How does a binder grip a mostly helical surface where leucine, isoleucine and tyrosine lie among charged and amide side chains? It has to cover nonpolar atoms while leaving polar groups either a partner or access to water. That is the problem posed by this site on a putative Fis-like DNA-binding protein from Gammaproteobacteria, and the binder is a nanobody.

Target sequence: MSTKFNTNKRSLRGEVKRAIKRYYRNLDGENPIELYNLTISQIEPPLLEVVLKKCKGNQSEASKILGLNRGTLRKKMAKYGLL

Starting nanobody: QVQLVESGGGLVQAGGSLRLSCAASGISFSRYNMAWYRQDPGKQRALVARIGALGFTEYDDSVKGRFTISRDNAKNTVHLQMNSLKPEDTAVYYCNAVDALTGEDYWGQGTQVTVSS

Modelled complex:
């Protein structure tokens, strides 16, 4: 009954779970504030940076690749200082 | 009032090590992205290493394998362990804190690192 897959590889799923568990542990029993927004804020900037670089700053092309409307992309870029 | 206070800089011979510390007060530290920047005379500050609120790290290529950034949310501190130092690592090093939710940022006053050949 052994399922020996390549379970030793790090995965995005595992890294996010470990990061959130570590974050809770460091709060010493207090509840996090805006944990969803905090977590997303760690992921969105590098995603936007890579796509915008590939598009040479073309926001219309980037928004199409990201699956976001242009207004939404522009708001996120402003939030993260990528304009 | 927000304060970031760096320490641990100084003069060291090439090949040596230093550990920089940044103590933060007046912020809700656990939600801040922390970073170390360096500044050479006449140049803009350049990123050396960052550690996000959730603990993910990123390094400038020139320091990968030699420098390690870490954070201790219980003590409101961030550290930069600098090993195998080279003369070109000589600069003023600044602690930076960015609120992950609002983008508001703060800077320390800097600590001098000097690496002699």
């Amino acid at each position: 009954m052994s399922t020996k897959f390549n379970t030793n590889k790090r995965s995005l799923r595992g890294e996010v779970k470990r990061a959130i568990k570590r974050y809770y542990r460091n709060l010493d029993g207090e509840n996090p504030i805006e944990l969803y927004n905090l977590t997303i804020s760690q992921i969105e900037p590098p995603l936007l940076e890579v796509v915008l670089k590939k598009c040479k700053g073309n926001q219309s092309e980037a928004s199409k690749i990201l699956g976001l409307n242009r207004g939404t992309l522009r708001k996120k870029m402003a939030k993260y200082g990528l304009l | 009032q927000v304060q970031l206070v760096e320490s641990g800089g100084g003069l060291v011979q090439a090949g040596g090590s230093l550990r920089l510390s940044c103590a933060a007060s007046g912020i809700s530290f656990s939600r801040y992205n922390m970073a170390w920047y360096r500044q050479d005379p006449g140049k803009q500050r350049a990123l050396v290493a960052r550690i996000g609120a959730l603990g993910f790290t990123e390094y400038d290529d020139s320091v990968k394998g030699r420098f390690t950034i870490s954070r201790d949310n219980a003590k409101n501190t961030v550290h930069l362990q600098m090993n195998s130092l080279k003369p070109e690592d000589t600069a003023v090093y600044y602690c930076n804190a960015v609120d992950a939710l609002t983008g508001e940022d703060y800077w320390g006053q800097g600590t001098q690192v000097t690496v002699s050949s």

Every structure and binding effect here is computed, not measured. Numbering runs sequentially along each chain and follows no antibody scheme.

At the start, the nanobody's CDR2 loop sets A53, L54 and F56 against the target's helices. CDR1 offers hydrogen bonds from S30 and N33, CDR3 contributes L101, and framework N73 touches target N26. Mutations are always in the nanobody, and each design is made from, and compared with, the best so far, called the parent.

What happens with N33→E/F56→M/A100→R?

Prediction: The design is far less likely to bind, by the model. In the parent, N33 hydrogen-bonds to target Q42, F56 covers target E15 and A19, and A100 grazes target L38, S41 and Q42. The mutant cannot be placed reliably, so the effects of two new charges and a lost ring remain unresolved.

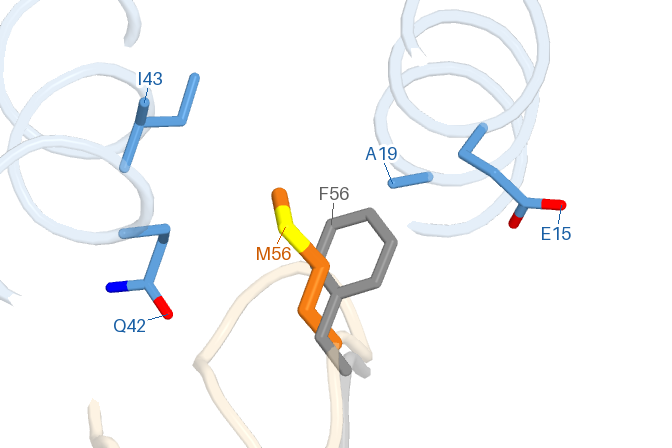
F56→M near target E15 and A19, with the old side chain gray, the new one orange and target residues blue. In every panel, a dashed line is a polar contact in that particular model; the text follows the consensus of the predictions, so the two can differ.

How does S30→E/A53→L fare?

Prediction: It is computed to be strongly unfavorable. S30 hydrogen-bonds to target Y23, while A53 rests on target L38 and bonds through its backbone to target Q42. Both replacements are larger and might crowd these close contacts, though no dependable complex emerges to show it.

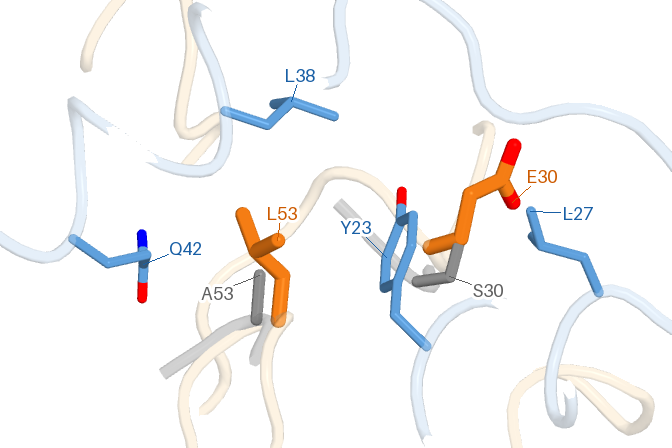
A53→L and S30→E with target Y23, L27, L38 and Q42.

What follows from L54→N/F56→L?

Prediction: The pair is predicted to diminish binding greatly. L54 has the broadest contacts in the parent, lying against target I20, Y23, T39 and Q42, with a backbone hydrogen bond to target R22. Asparagine is similar in size but polar, plausibly a poor match for the nonpolar atoms there. The mutant's placement is uncertain, and losing the F56 ring may also matter.

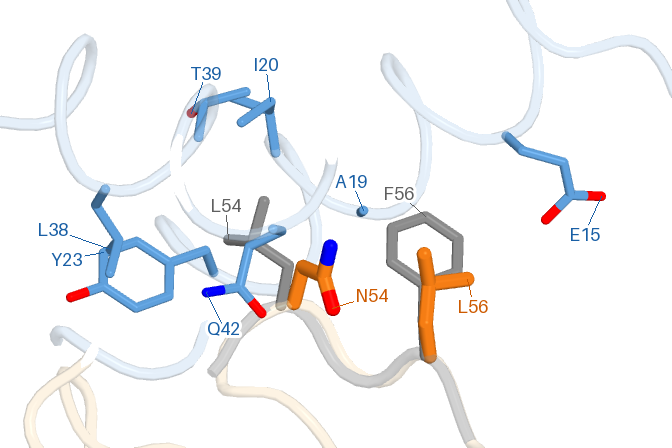
L54→N and F56→L, overlaid on the parent's pose, with target E15, A19, I20 and Y23.

What about the aromatic residues of N33→F/L54→F/L101→Y?

Prediction: By the model, binding becomes much less likely. The parent's L101 lies against target E34, N37 and L38. Rigid rings may not fit where the two leucines do, and phenylalanine cannot reproduce the hydrogen bond from N33 to target Q42. No trustworthy structure separates these possibilities.

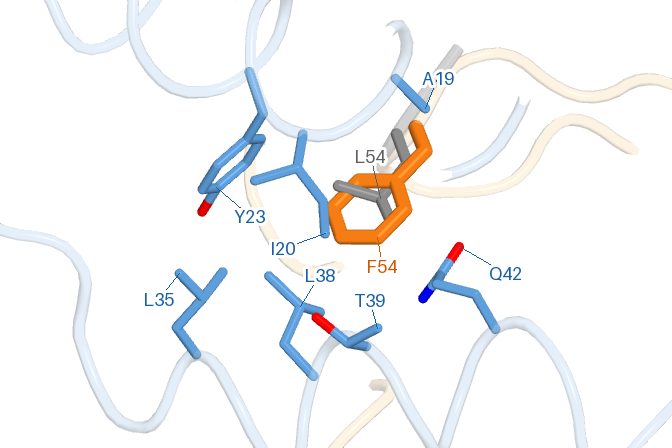
L54→F among target I20, Y23, L38, T39 and Q42.

Where does S30→G/G52→Q/L54→Y lead?

Prediction: This set is computed to be highly unfavorable. Glycine removes the hydroxyl that bonds to target Y23, glutamine adds bulk where G52 skims target Q42, and tyrosine puts a large ring in the place of L54. Any of these could explain why the nanobody finds no clear position.

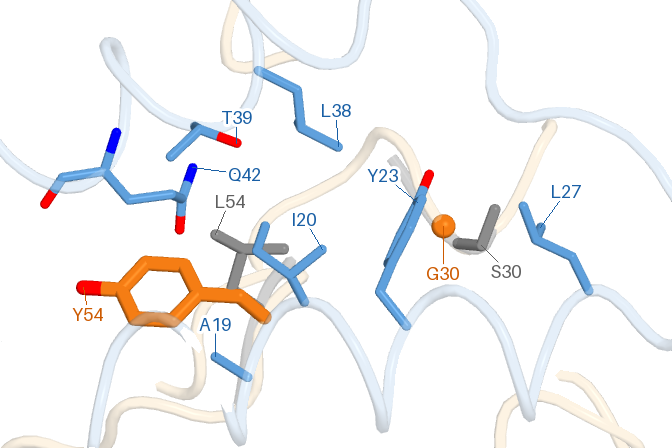
L54→Y and S30→G, superimposed on the parent's pose, near target I20, Y23 and L27.

What do the positive charges of A53→K/L101→R do?

Prediction: They are predicted to diminish binding sharply. Both original residues touch target L38. Arginine could in principle pair with nearby target E34, but no reliable bound arrangement appears. Long, charged side chains are probably poor covers for the target's leucine.

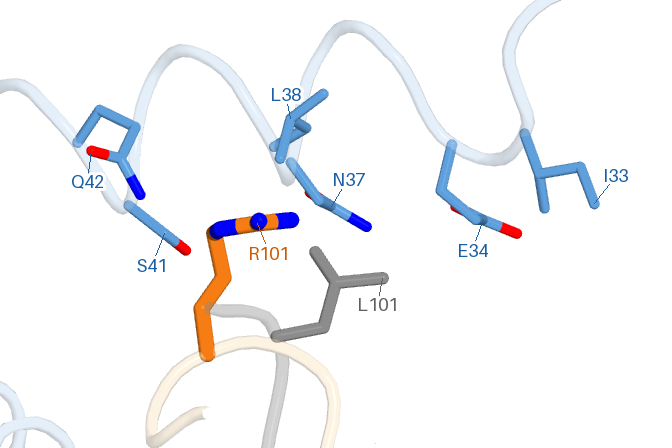
L101→R beside target E34, N37 and L38.

How does N33→H/L54→Y/L101→I compare with the parent?

Prediction: It is far less likely to bind, by the model. Histidine can form hydrogen bonds, but may not reach target Q42 as N33 does, and both leucine contacts change shape. Tyrosine at 54 is again a suspect, although the new contacts cannot be assigned.

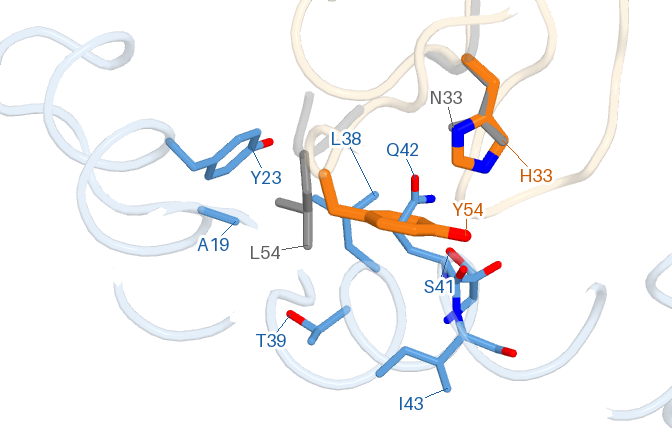
L54→Y and N33→H, laid onto the parent's pose, with target Y23, T39 and Q42.

What is the effect of L54→I/F56→G?

Prediction: The combination is computed to be very unfavorable. Glycine removes the whole side chain that covers target E15 and A19, while isoleucine moves the branch at 54 next to the backbone. Lost packing is a reasonable guess, with no convincing complex to check it against.

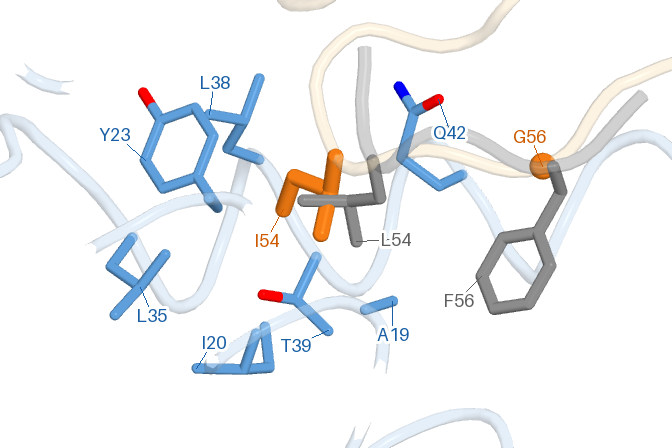
L54→I and F56→G with target A19, I20, Y23 and Q42.

What comes of S28→R/R31→S/G55→A?

Prediction: These mutations are predicted to boost binding, and all three pass into the new parent. S28 has no consistent partner, whereas R28 reaches target I33. Nanobody S30 also gains a backbone hydrogen bond to target Y23. Position 31 still only brushes target Y23 and L38, as position 55 does target R22. Arginine's long stem may usefully extend the interface, but its share of the gain is not isolated.

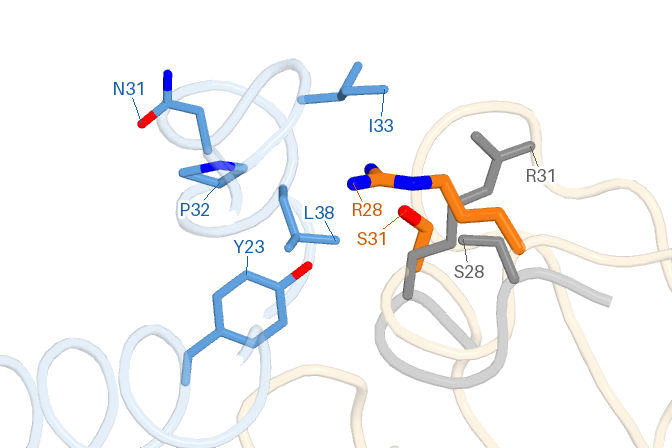
S28→R and R31→S near target Y23, N31, I33 and L38.

How does this parent respond to S30→A/L101→P/G103→E?

Prediction: Binding becomes far less likely, by the model. A30 keeps the packing and backbone bond to target Y23 but loses the side-chain hydrogen bond. P101 still touches target E34 and L38 but leaves N37. E103 meets target K79 and Y80, where glycine only grazes K79, and nanobody L54 and A100 gain packing against target L38. Added contacts need not mean improvement: the missing hydroxyl or proline's constraint on the loop may outweigh them.

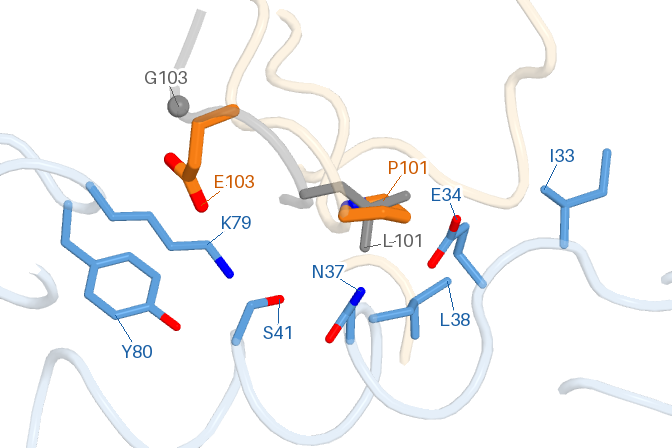
L101→P and G103→E with target E34, N37, L38, K79 and Y80.

What about S31→A/L54→I?

Prediction: The pair is computed to be strongly unfavorable. I54 keeps target I20, Y23 and Q42 and adds A19 and L38, but loses target T39 and the backbone bond to target R22. Nanobody F56 shifts from target E15 to Q42, and A31 gives up a faint contact with target Y23. Branching beside the backbone may reseat CDR2, even though the side chain stays nonpolar.

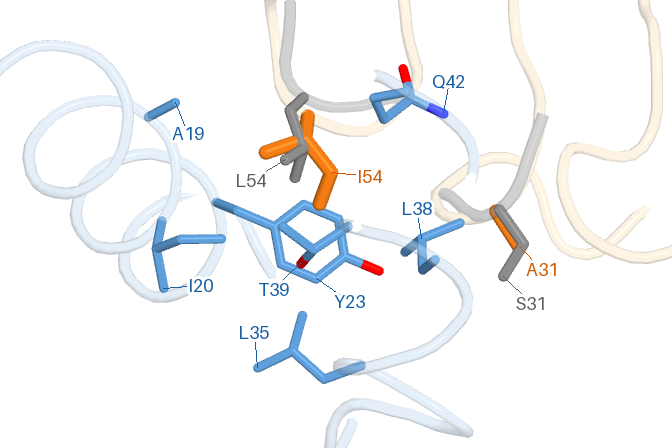
L54→I and S31→A with target A19, I20, Y23, L38 and T39.

What does S30→F/A53→N/F56→W bring?

Prediction: It is predicted to diminish binding severely. The hydroxyl facing target Y23 disappears, an amide replaces the methyl on target L38, and the ring over target E15 and A19 grows. Crowding is plausible, but the bound geometry is too uncertain to confirm it.

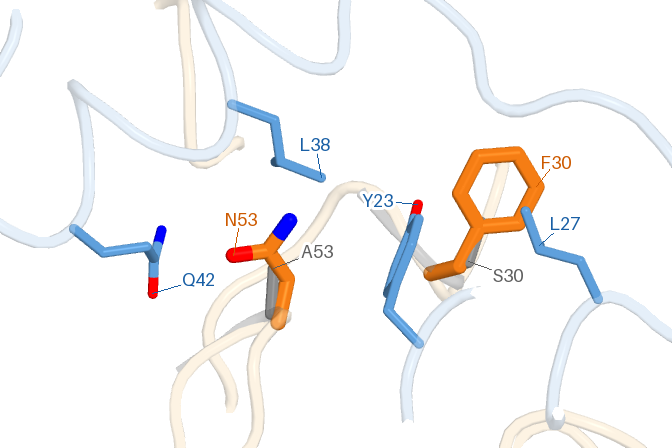
S30→F and A53→N, overlaid on the parent's pose, near target Y23, L38 and Q42.

How does G52→S/A53→V/L101→D turn out?

Prediction: The model makes this design much less likely to bind. Two small residues near target Q42 grow, and aspartate replaces a leucine lying against target E34 and L38. Repulsion from that glutamate is possible, though no credible complex is available to inspect.

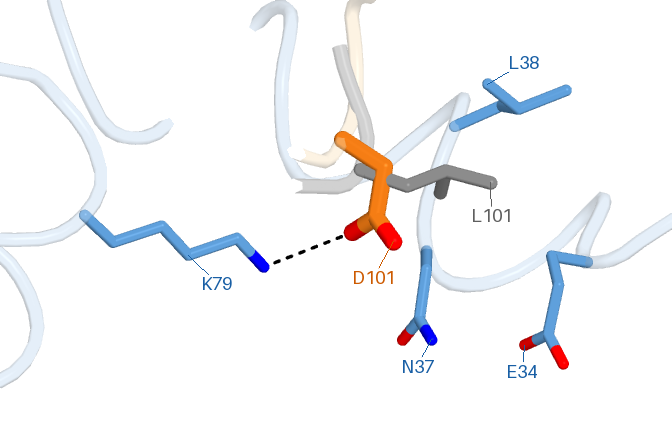
L101→D beside target E34, N37, L38 and K79.

What results from R28→L/A53→L?

Prediction: The two leucines are computed to be highly unfavorable. L28 still touches target I33. L53 retains alanine's contacts and adds packing on target Y23 and Q42. Elsewhere, F56 leaves target E15, and the parent's backbone hydrogen bond from A100 to target S41 is lost. The larger residue at 53 may act as a wedge, although removing arginine could also contribute.

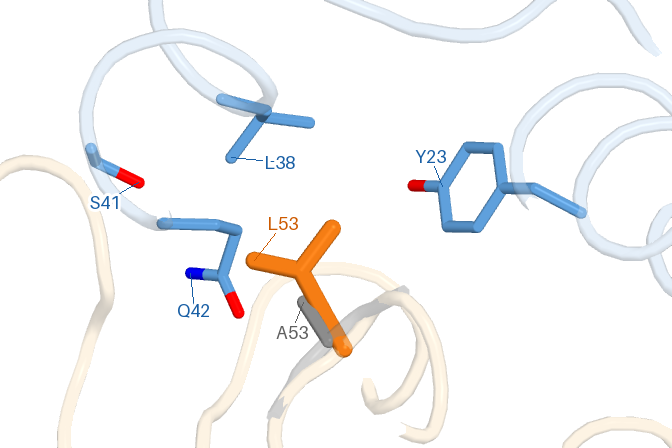
A53→L among target Y23, L38, S41 and Q42.

What happens with the polar replacements S30→N/F56→D?

Prediction: They are predicted to diminish binding greatly. Asparagine changes the reach of the group that bonds to target Y23, and aspartate puts a negative charge where phenylalanine lies on target E15. Like charges may repel there, but the mutant has no well-defined placement.

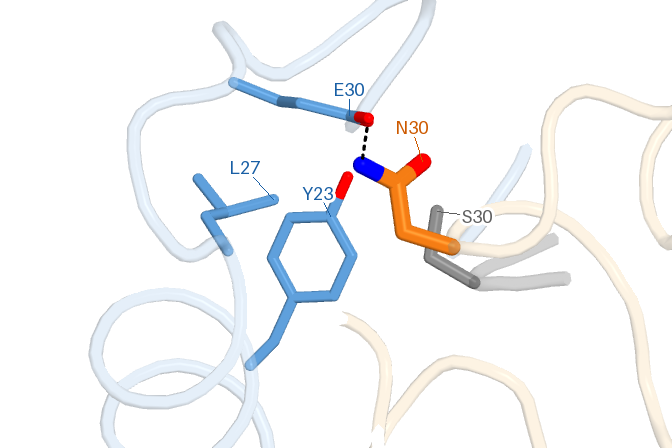
S30→N near target Y23, L27 and E30.

Where does R28→W/S31→L/L101→D leave the nanobody?

Prediction: It is far less likely to bind, by the model. Tryptophan replaces the arginine on target I33, and leucine adds bulk near target Y23 and L38. As before, a design with aspartate at 101 yields no reliable complex, which fits a mismatch with target E34 without proving one.

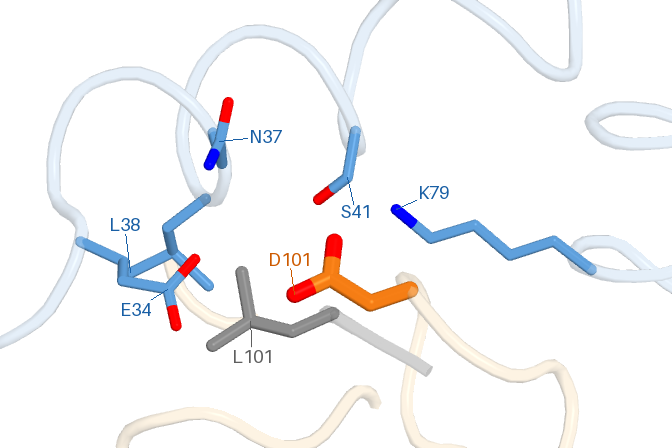
L101→D, superimposed on the parent's pose, with target E34, N37 and L38.

How does L54→M/A100→G fare?

Prediction: The pair is computed to be about neutral, and the parent is kept. M54 preserves leucine's contacts, including target T39 and the backbone bond to target R22, and adds target L38. G100 retains the backbone bond to target S41. Flexible, nonpolar methionine seems able to fill leucine's place. Nanobody F56 loses target E15 here too, so that loss alone probably does not explain the earlier setbacks.

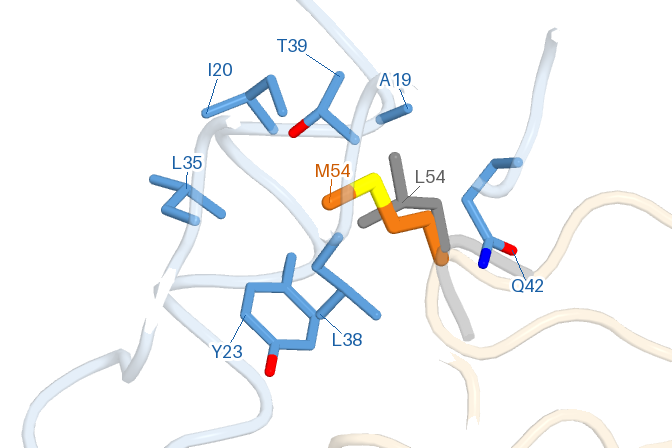
L54→M among target I20, Y23, L38, T39 and Q42.

What is the effect of D99→Y/G103→M?

Prediction: The pair is computed to be favorable, and both mutations are kept. Where G103 only skims target K79, M103 rests against target Y80, and methionine generally pairs well with aromatic rings. Position 99 has no persistent target contact before or after, so the contacts cannot explain any part it plays. Neither mutation is tested alone.

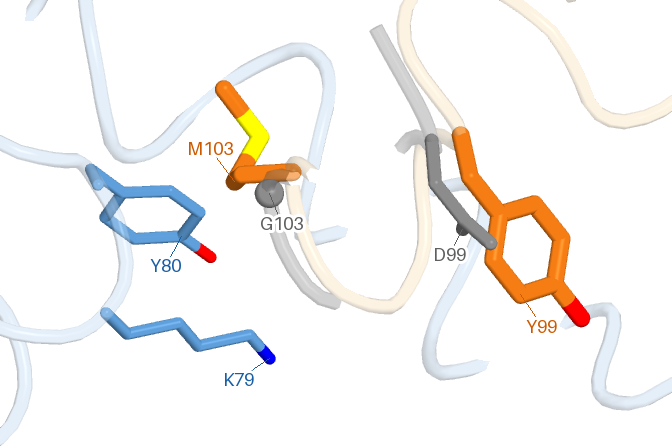
G103→M and D99→Y with target K79 and Y80.

The best design overall carries S28→R/R31→S/G55→A/D99→Y/G103→M. By the model, it is far more likely to bind than the starting nanobody, with moderate confidence in its interface.

Final nanobody: QVQLVESGGGLVQAGGSLRLSCAASGIRFSSYNMAWYRQDPGKQRALVARIGALAFTEYDDSVKGRFTISRDNAKNTVHLQMNSLKPEDTAVYYCNAVYALTMEDYWGQGTQVTVSS

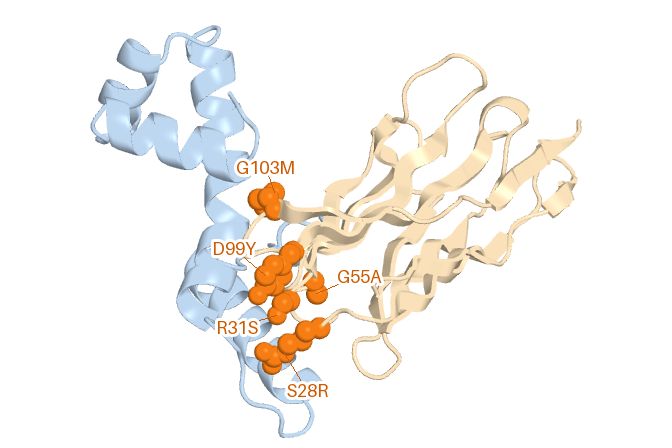
The whole final complex, with the target pale blue, the nanobody pale orange and side chains that differ from the start as orange spheres.

What, then, does this target want? The predictions favor keeping the CDR2 core. Position 54 suits leucine, or apparently methionine, against target I20, Y23, T39 and Q42, with its backbone bonded to target R22. Beside it, they favor a small alanine at 53 on target L38 and phenylalanine at 56 over target E15 and A19. Around that core, S30 sits against target Y23, N33 hydrogen-bonds to target Q42, the backbone at 100 bonds to target S41, and L101 covers target E34, N37 and L38.

The predicted gains accompany longer side chains at the edges. In the final complex, R28 touches target I33, forms a salt bridge with target E30 and hydrogen-bonds to the backbone of target N31, while M103 reaches target Y80.

The predictions disfavor designs that enlarge 52 or 53, put a ring, a polar group or isoleucine at 54, or replace S30, N33, F56 or L101, whether with charged or neutral residues. Because every mutation comes with others, these preferences are inferred from combinations. Together they favor preserving the close fit at the center and adding contacts at the rim.